# Side-chain changes in a minibinder against a Moraxellaceae Hpt domain-containing protein

Target, an Hpt domain-containing protein from Moraxellaceae: MTFLDNHKTSVLDETTLTSLGGTSGLASPLVKRVITLYRQEAEKLVHGIENAFEVDDQEVLSRSAHTLKSSSASIGANALSHVAKHIEHLARQARIAEAKALSSVLSSEFTRLMDELNSLEQKLTLTRA

Starting design, an 82-residue minibinder: SPPRKLLELVELAKENLRAAFRSIKDPKAKAKVLEFLKGLVDLFYSRARGFPDSPEAREADREIEKAGRLVDRYLDEAYAAM

Backbone model:
């Protein structure tokens, strides 16, 4: 592993969530509830994007990709946010077929993120309060 | 109820937002955190879109809007300080 890995786009930057929690950091009730909400909503947004590809709905695609981009960034999910940003950009230009070509990358990064969130929550549970 | 649970989370986020705005002195660092909090407001709207109409759902919408305006106000102040 090298420092030259081109990672403006980490899977999960935990310092973002730590900052969200303020003085309590990752132990904050806010962080736990935000992660729970994010899992549910991100899954809906990914499914909404995939459906929008199938029915060529530019407005839903653009809106869902925008929300996924910004909400992912808010929890430090920078890789997924980056993919969503590209989908949003293409959708705003009516380039739906090109955005659809990112579907496998979207699905892969979503799965990687869910695995990272599972690992994070397991660590927090094992630490015990 | 789901709208009430979201409302409680919105209020908790607003409390953390005010604390962060006061404690971070560097305008660039402040703006970065505030941009993340703007994304959290978008997450709240995404959840709220699924609620059937009710007084609690309308209250949640109003409080999410207030949180968004608070973030925007703090961002304007942070950018003005640059």
């Amino acid at each position: 592993m090298t420092f030259l890995d081109n990672h403006k786009t980490s899977v999960l930057d935990e310092t973002t969530l730590t900052s969200l929690g303020g003085t309590s950091g990752l132990a904050s009730p806010l962080v736990k509830r935000v992660i729970t909400l994010y899992r549910q909503e991100a899954e809906k947004l990914v499914h909404g994007i995939e459906n929008a590809f199938e029915v060529d709905d530019q407005e839903v695609l653009s809106r869902s990709a925008h929300t996924l981009k910004s909400s992912s960034a808010s929890i430090g999910a920078n890789a997924l946010s980056h993919v969503a940003k590209h989908i949003e950009h293409l959708a705003r230009q009516a380039r739906i077929a090109e955005a659809k070509a990112l579907s496998s990358v979207l699905s892969s990064e979503f799965t990687r993120l869910m695995d990272e969130l599972n690992s994070l929550e397991q660590k927090l549970t094992l630490t015990r309060a | 109820s789901p709208p009430r649970k979201l409302l409680e989370l919105v209020e908790l986020a607003k409390e953390n937002l005010r604390a962060a705005f006061r404690s971070i002195k560097d305008p660039k660092a402040k703006a970065k955190v505030l941009e993340f909090l703007k994304g959290l407001v978008d997450l709240f709207y995404s959840r709220a879109r699924g609620f059937p109409d009710s007084p609690e759902a309308r209250e949640a919408d109003r409080e999410i809007e207030k949180a968004g305006r608070l973030v925007d106000r703090y961002l304007d102040e942070a950018y003005a300080a640059m």

The site is mostly helical. Target L20, L30, V34, L37 and Y38 form a hydrophobic surface, accompanied by polar T16, S19, S70, S71 and S74 and charged R33, E41, K44 and R63. Binder helix 1 lies against target P29, L30 and R33, while helix 2 runs from target T16 and S74 toward E41.

All structures and outcomes here are computed, with no affinity measurement behind them. Each step modifies the incumbent, the best design so far, and is compared with it.

## Step 1: K5->E, A13->V, N16->Y

Predicted affinity is about the same, so the starting design stays. Binder position 5 keeps its backbone hydrogen bond to target R33, and V13, like alanine, only grazes target L30. Binder Y16 trades asparagine's hydrogen bond to the target L20 backbone for one to the S19 backbone, possibly an even exchange.

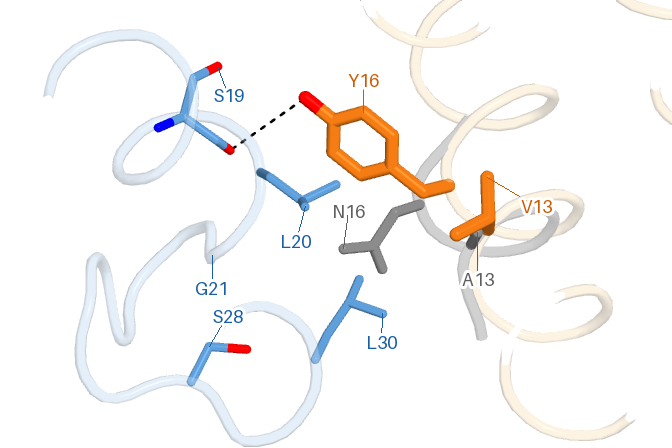
N16->Y and A13->V near target S19, L20 and L30, with old side chains gray, new ones orange and target residues blue. Throughout, dashed lines are the polar contacts of just the one model drawn; the text goes by what most predictions agree on, which may be fewer bonds.

## Step 2: L17->A, A19->G, R47->Y

Predicted affinity rises, and all three changes carry forward. Binder positions 17 and 19 have no lasting target contact before or after. Binder Y47 rests on target L37 and E41 as arginine did, but without placing a positive charge near target K44. Elsewhere, binder E8 gains a salt bridge to target R33, and binder L37 meets target L20. Relief of repulsion is a plausible cause, though no change is tested alone.

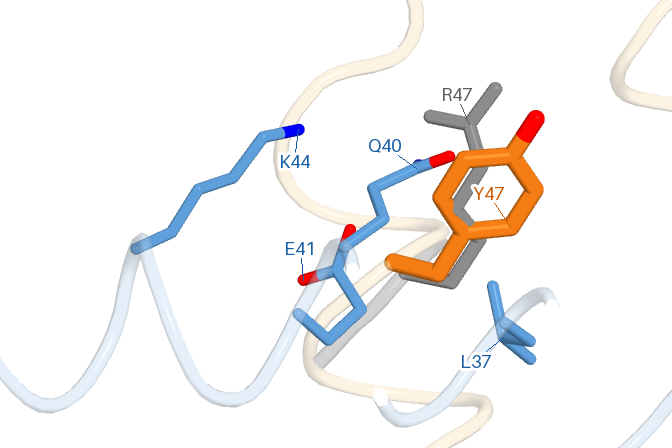
R47->Y beside target L37, Q40, E41 and K44.

## Step 3: K5->F, L9->M, L43->Y

The predicted effect is strongly negative, and the set is dropped. The binder can no longer be placed reliably, so its new contacts are unknown. In the incumbent, K5 and L9 engage target R33, and binder L43 sits among target L37, Y38, E41 and S71. Tyrosine may be too bulky there, but any of the changes could contribute.

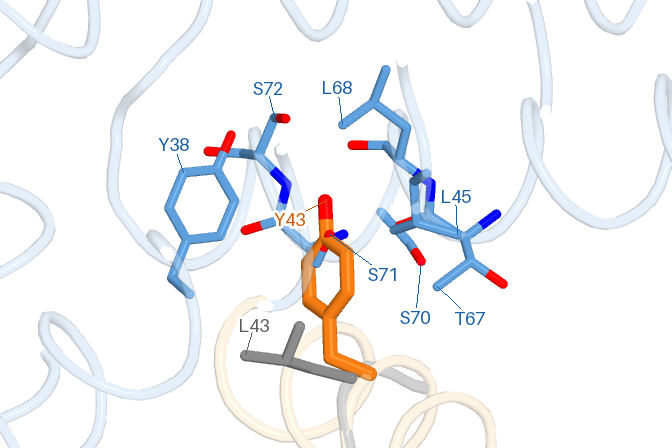
L43->Y overlaid on the incumbent's pose, near target Y38, L45, T67 and S71.

## Step 4: L40->M

Predicted affinity falls sharply, so leucine stays. Binder L40 touches target L20 and V34; methionine keeps V34 but swaps L20 for L30. Neighboring contacts rearrange: binder V33 replaces binder L37 against target L20, and binder N16 loses its hydrogen bond. The longer, unbranched side chain seems to unsettle this patch despite being hydrophobic.

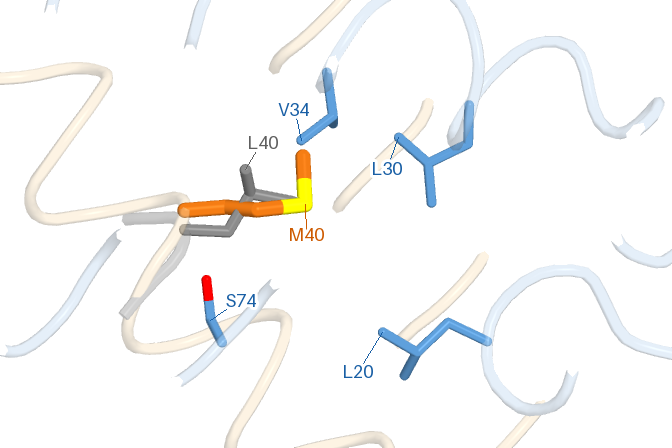
L40->M among target L20, L30, V34 and S74.

## Step 5: N16->Y

On its own, this change is expected to hurt and is not kept. Binder Y16 lies against target L20 and L30 but lacks asparagine's hydrogen bond to the L20 backbone. In step 1, in a different sequence context, tyrosine finds a substitute bond at no net predicted cost, which suggests that bonding to this stretch of backbone matters.

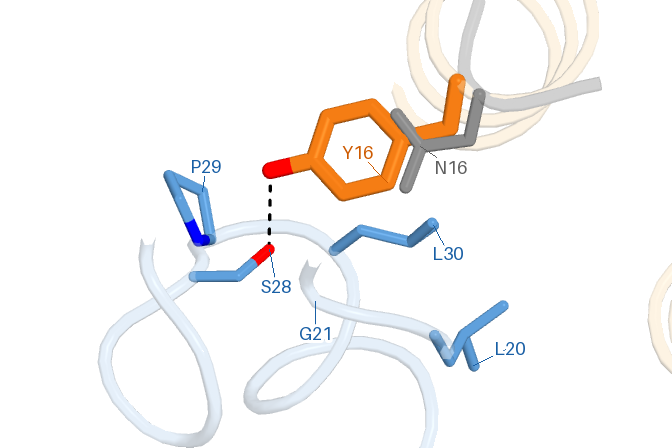
N16->Y with target L20, G21, P29 and L30.

## Step 6: L9->H

Predicted affinity decreases greatly, and the incumbent stands. Binder L9 nestles against target R33 and L37, whereas the histidine variant has no dependable binding geometry. A polar ring is probably a poor partner for a leucine and the aliphatic stem of an arginine.

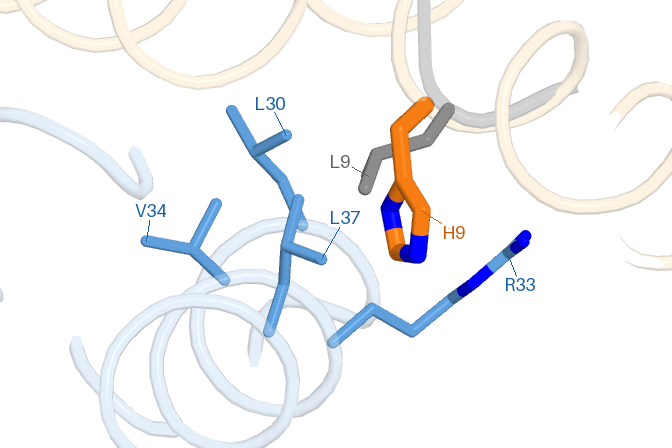
L9->H overlaid on the incumbent's pose, by target L30, R33, V34 and L37.

## Step 7: E8->I

This change is expected to hurt badly and is discarded. The salt bridge from binder E8 to target R33 gives way to a glancing contact. The hydrogen bonds from binder K5 and N16 also disappear, as does the contact of binder L37 with target L20, so the cost may reflect wider loosening.

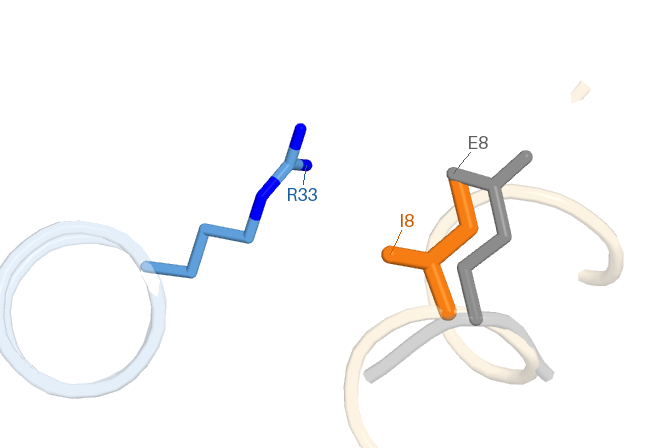
E8->I next to target R33.

## Step 8: F36->L

Predicted affinity increases, and L36 joins the incumbent. Binder F36 contacts target T16, S19 and S74. Leucine keeps T16 and S74, reaches hydrophobic L20 in place of S19, and adds a backbone hydrogen bond with S74. The smaller side chain may let helix 2 settle more snugly.

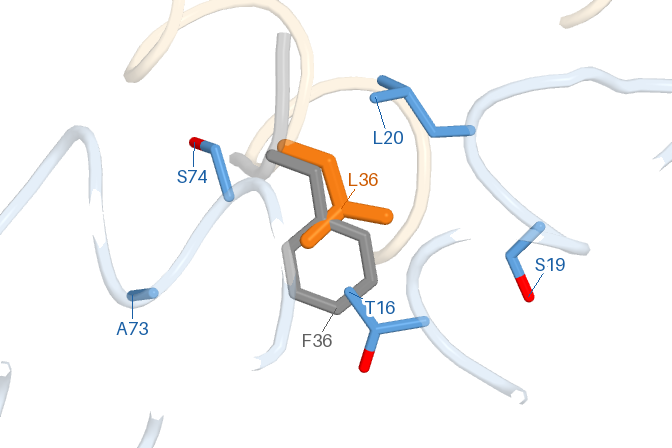
F36->L among target T16, S19, L20 and S74.

## Step 9: E8->K

Predicted affinity hardly moves, and E8 is retained. Lysine replaces the salt bridge with a like charge near target R33, and binder K5 loses its backbone hydrogen bond. The contacts do not explain this tolerance. It does suggest that the missing salt bridge alone cannot account for step 7; a long, polar, helix-friendly residue may be what counts.

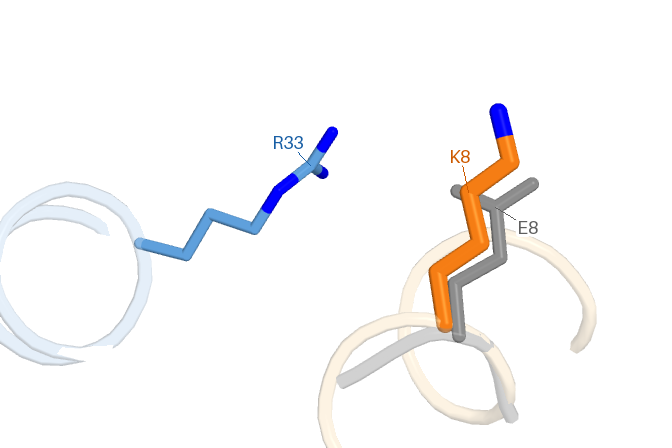
E8->K beside target R33.

## Step 10: E35->R

The predicted effect is neutral, leaving the incumbent in place. Either residue at binder position 35 merely brushes target S74, so the reversed charge presumably has little to act on.

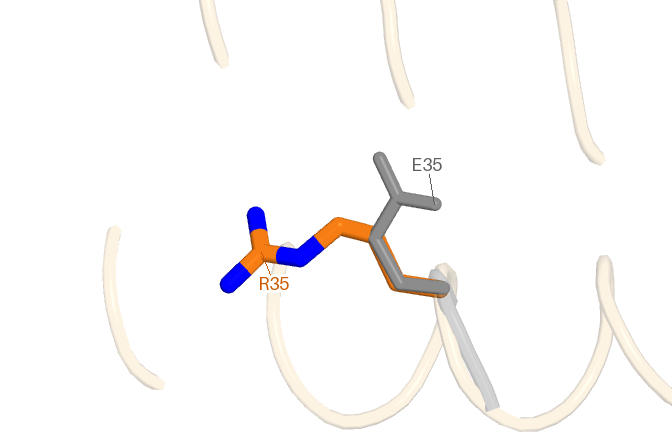
E35->R, with no target residue near enough to draw.

## Step 11: L37->V

This change is expected neither to help nor to hurt, and is not adopted. Binder L37 leans on target L20, which the shorter valine scarcely reaches. That contact appears dispensable, perhaps because binder L36 and L40 also cover target L20.

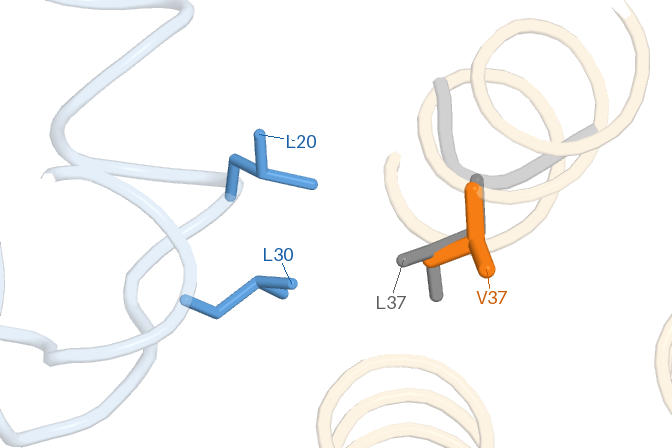
Binder L37->V near target L20 and L30.

## Step 12: L40->H, Y47->E, R49->Q

Predicted affinity falls steeply, and none is kept. Binder H40 retains leucine's neighbors and hydrogen-bonds to the target S74 backbone, but puts a polar ring against target L20 and V34. Binder E47 gains a backbone hydrogen bond with target E41 while bringing two acids together. Binder Q49 sheds both the repulsion and the contact with target R63.

Hydrogen bonds from binder L36 to target S74 and binder D42 to target H66 are lost too. Burying polar groups may cost more than the new bonds return, though the changes cannot be separated.

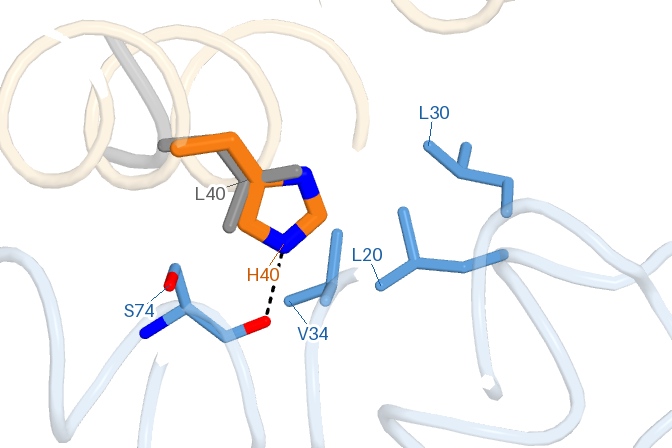
L40->H among target L20, L30, V34 and S74.

## Step 13: L36->D, L37->M, F44->V

The predicted effect is large and negative, so the incumbent holds. Binder D36 hydrogen-bonds to target S19 but gives up leucine's contacts with target T16, L20 and S74. Binder M37 still meets target L20, while V44 loses phenylalanine's contact with target L37. Thinner hydrophobic coverage along helix 2 is a likely shared cause.

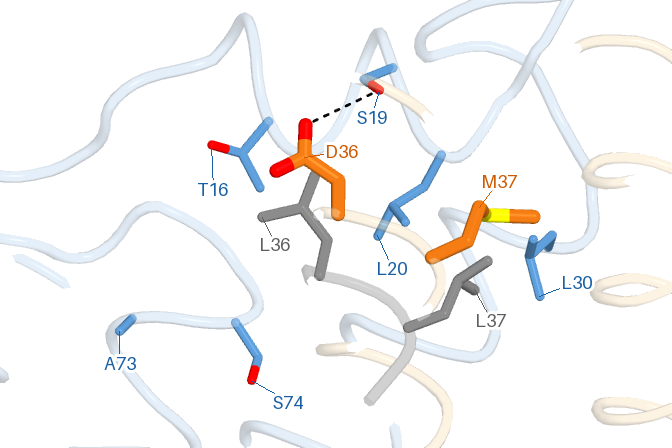
Binder L36->D and L37->M near target T16, S19, L20 and S74.

## Step 14: K5->E, L36->Y, L37->Y

Predicted affinity stays level, and nothing carries forward. Binder E5 preserves the backbone hydrogen bond to target R33. Binder Y36 covers target T16, S19, L20 and S74 without leucine's backbone bond, while binder Y37 adds a hydrogen bond to the target L20 backbone. This end of the interface seems to have room for aromatic rings.

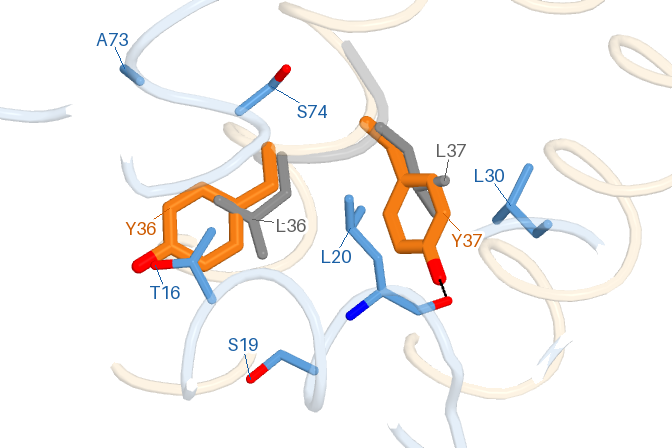
Binder L36->Y and L37->Y with target T16, S19, L20 and S74.

## Step 15: L9->I

Little changes in predicted affinity, and L9 remains. Isoleucine contacts the same target residues, R33 and L37, and binder S46 gains packing against target E41. Set against the histidine result, this suggests that position 9 needs aliphatic character more than a particular branching pattern.

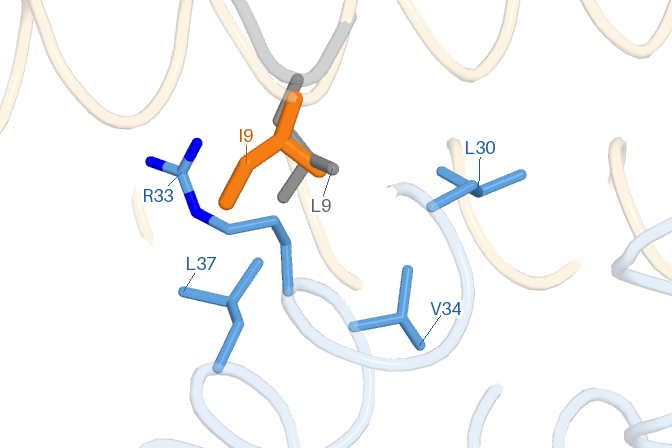
L9->I by target L30, R33, V34 and L37.

## Step 16: L43->I

Predicted affinity decreases, so the change is set aside. Binder I43 keeps target E41 and S71 but loses L37 and Y38, leucine's hydrophobic partners. Shape appears to matter here, since branching nearer the backbone leaves less bulk at the tip to fill the space.

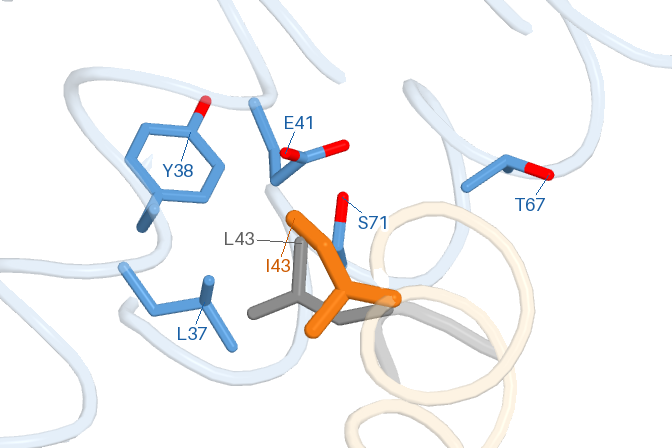
L43->I among target L37, Y38, E41 and S71.

## Step 17: A13->Q

No clear effect is predicted, and alanine stays. Both residues only skim target L30. Binder L36 loses its contact with target L20 at no evident cost. As with valine in step 1, a larger side chain at binder position 13 finds nothing new to hold.

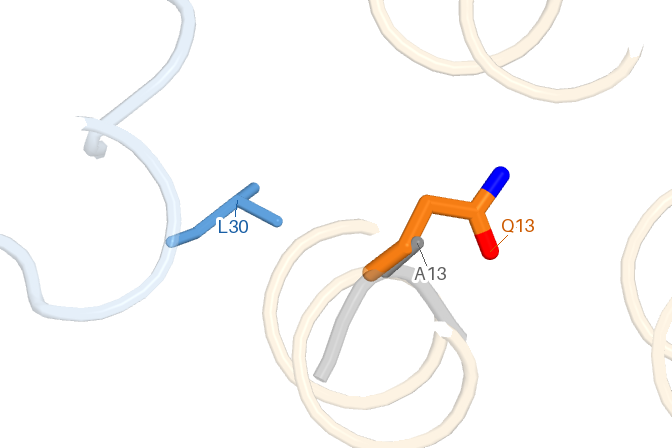
A13->Q next to target L30.

## Step 18: L6->W, A13->I, L36->Y

Together these are expected to hurt severely, and they are dropped. The variant yields no trustworthy placement from which to read contacts. In the incumbent, L6 and A13 lie at the fringe, near target L37 and L30 respectively. Binder Y36 is tolerated in step 14, so suspicion falls on bulky W6, on I13 or on the combination.

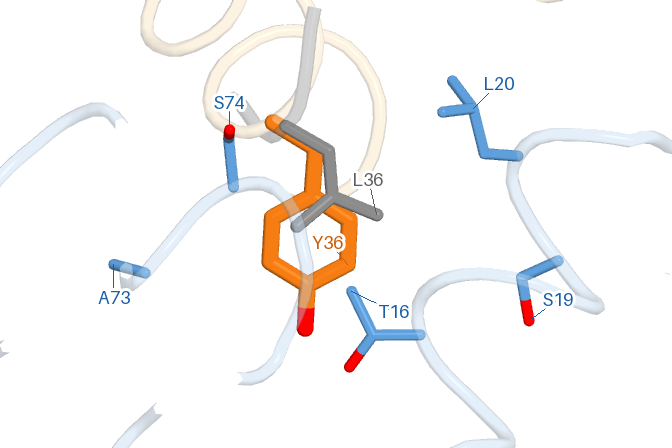
L36->Y near target T16, S19, L20 and S74.

## Step 19: L43->K

Predicted affinity falls a long way, and L43 is retained. Lysine keeps only target L37, losing Y38, E41 and S71. The binder shifts, and its K5, E8 and L9 all disengage from target R33. Although target E41 offers an opposite charge, no salt bridge appears; the cost of burying lysine probably dominates.

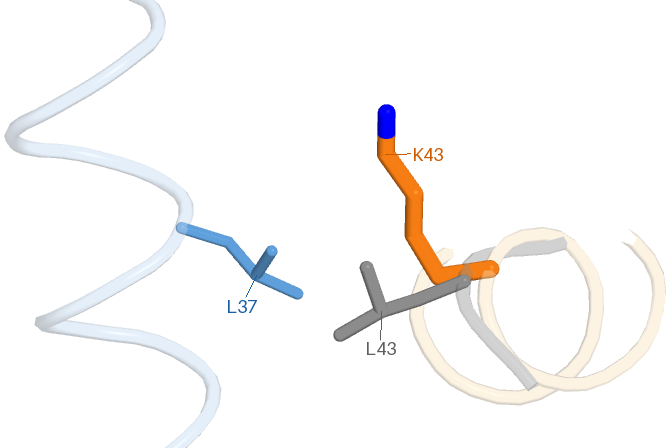
L43->K beside target L37, with the earlier binder overlaid on the variant's pose.

## Final design: L17->A, A19->G, F36->L, R47->Y

The overall best is the design from step 8: SPPRKLLELVELAKENARGAFRSIKDPKAKAKVLELLKGLVDLFYSYARGFPDSPEAREADREIEKAGRLVDRYLDEAYAAM

It combines the changes of steps 2 and 8. Its predicted affinity is far above that of the starting design, and its interface is modelled with confidence.

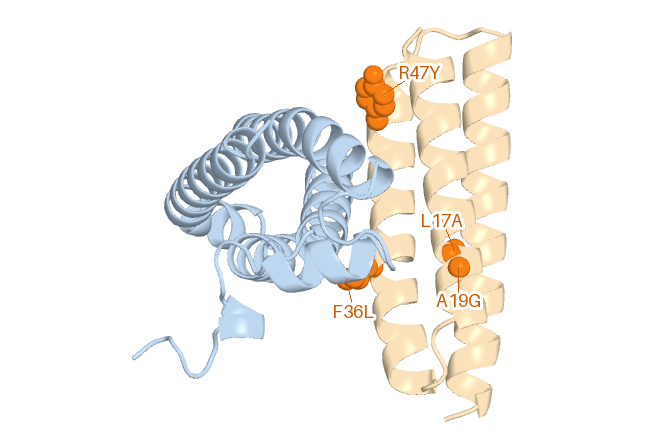
The final complex, with the target pale blue, the binder pale orange and side chains that differ from the start as orange spheres.

## What this target wants from a binder

The predictions favor a well-fitted aliphatic core at binder positions 9, 40 and 43. Position 9 accepts leucine or isoleucine against target R33 and L37. Leucine is preferred at 40, over target L20 and V34, and at 43, against target L37 and Y38, where even conservative replacements lower predicted affinity.

Around that core, binder position 36 does better with leucine than phenylalanine, and binder F44 and Y47 cover target L37. An uncharged residue at 47 avoids repulsion from target K44, although its benefit is seen only alongside other changes.

The favored design also has a polar rim: binder N16 bonds to the target L20 backbone, binder D42 to target H66 and S70, and binder S46 to target E41. Binder position 8, facing target R33, takes glutamate or lysine but not isoleucine. Binder positions 13, 35 and 37 tolerate the single changes tried, without predicted gain.

The predictions argue against polar or charged side chains in the core, against reshaping binder L40 or L43, and against trading hydrophobic coverage for an extra hydrogen bond.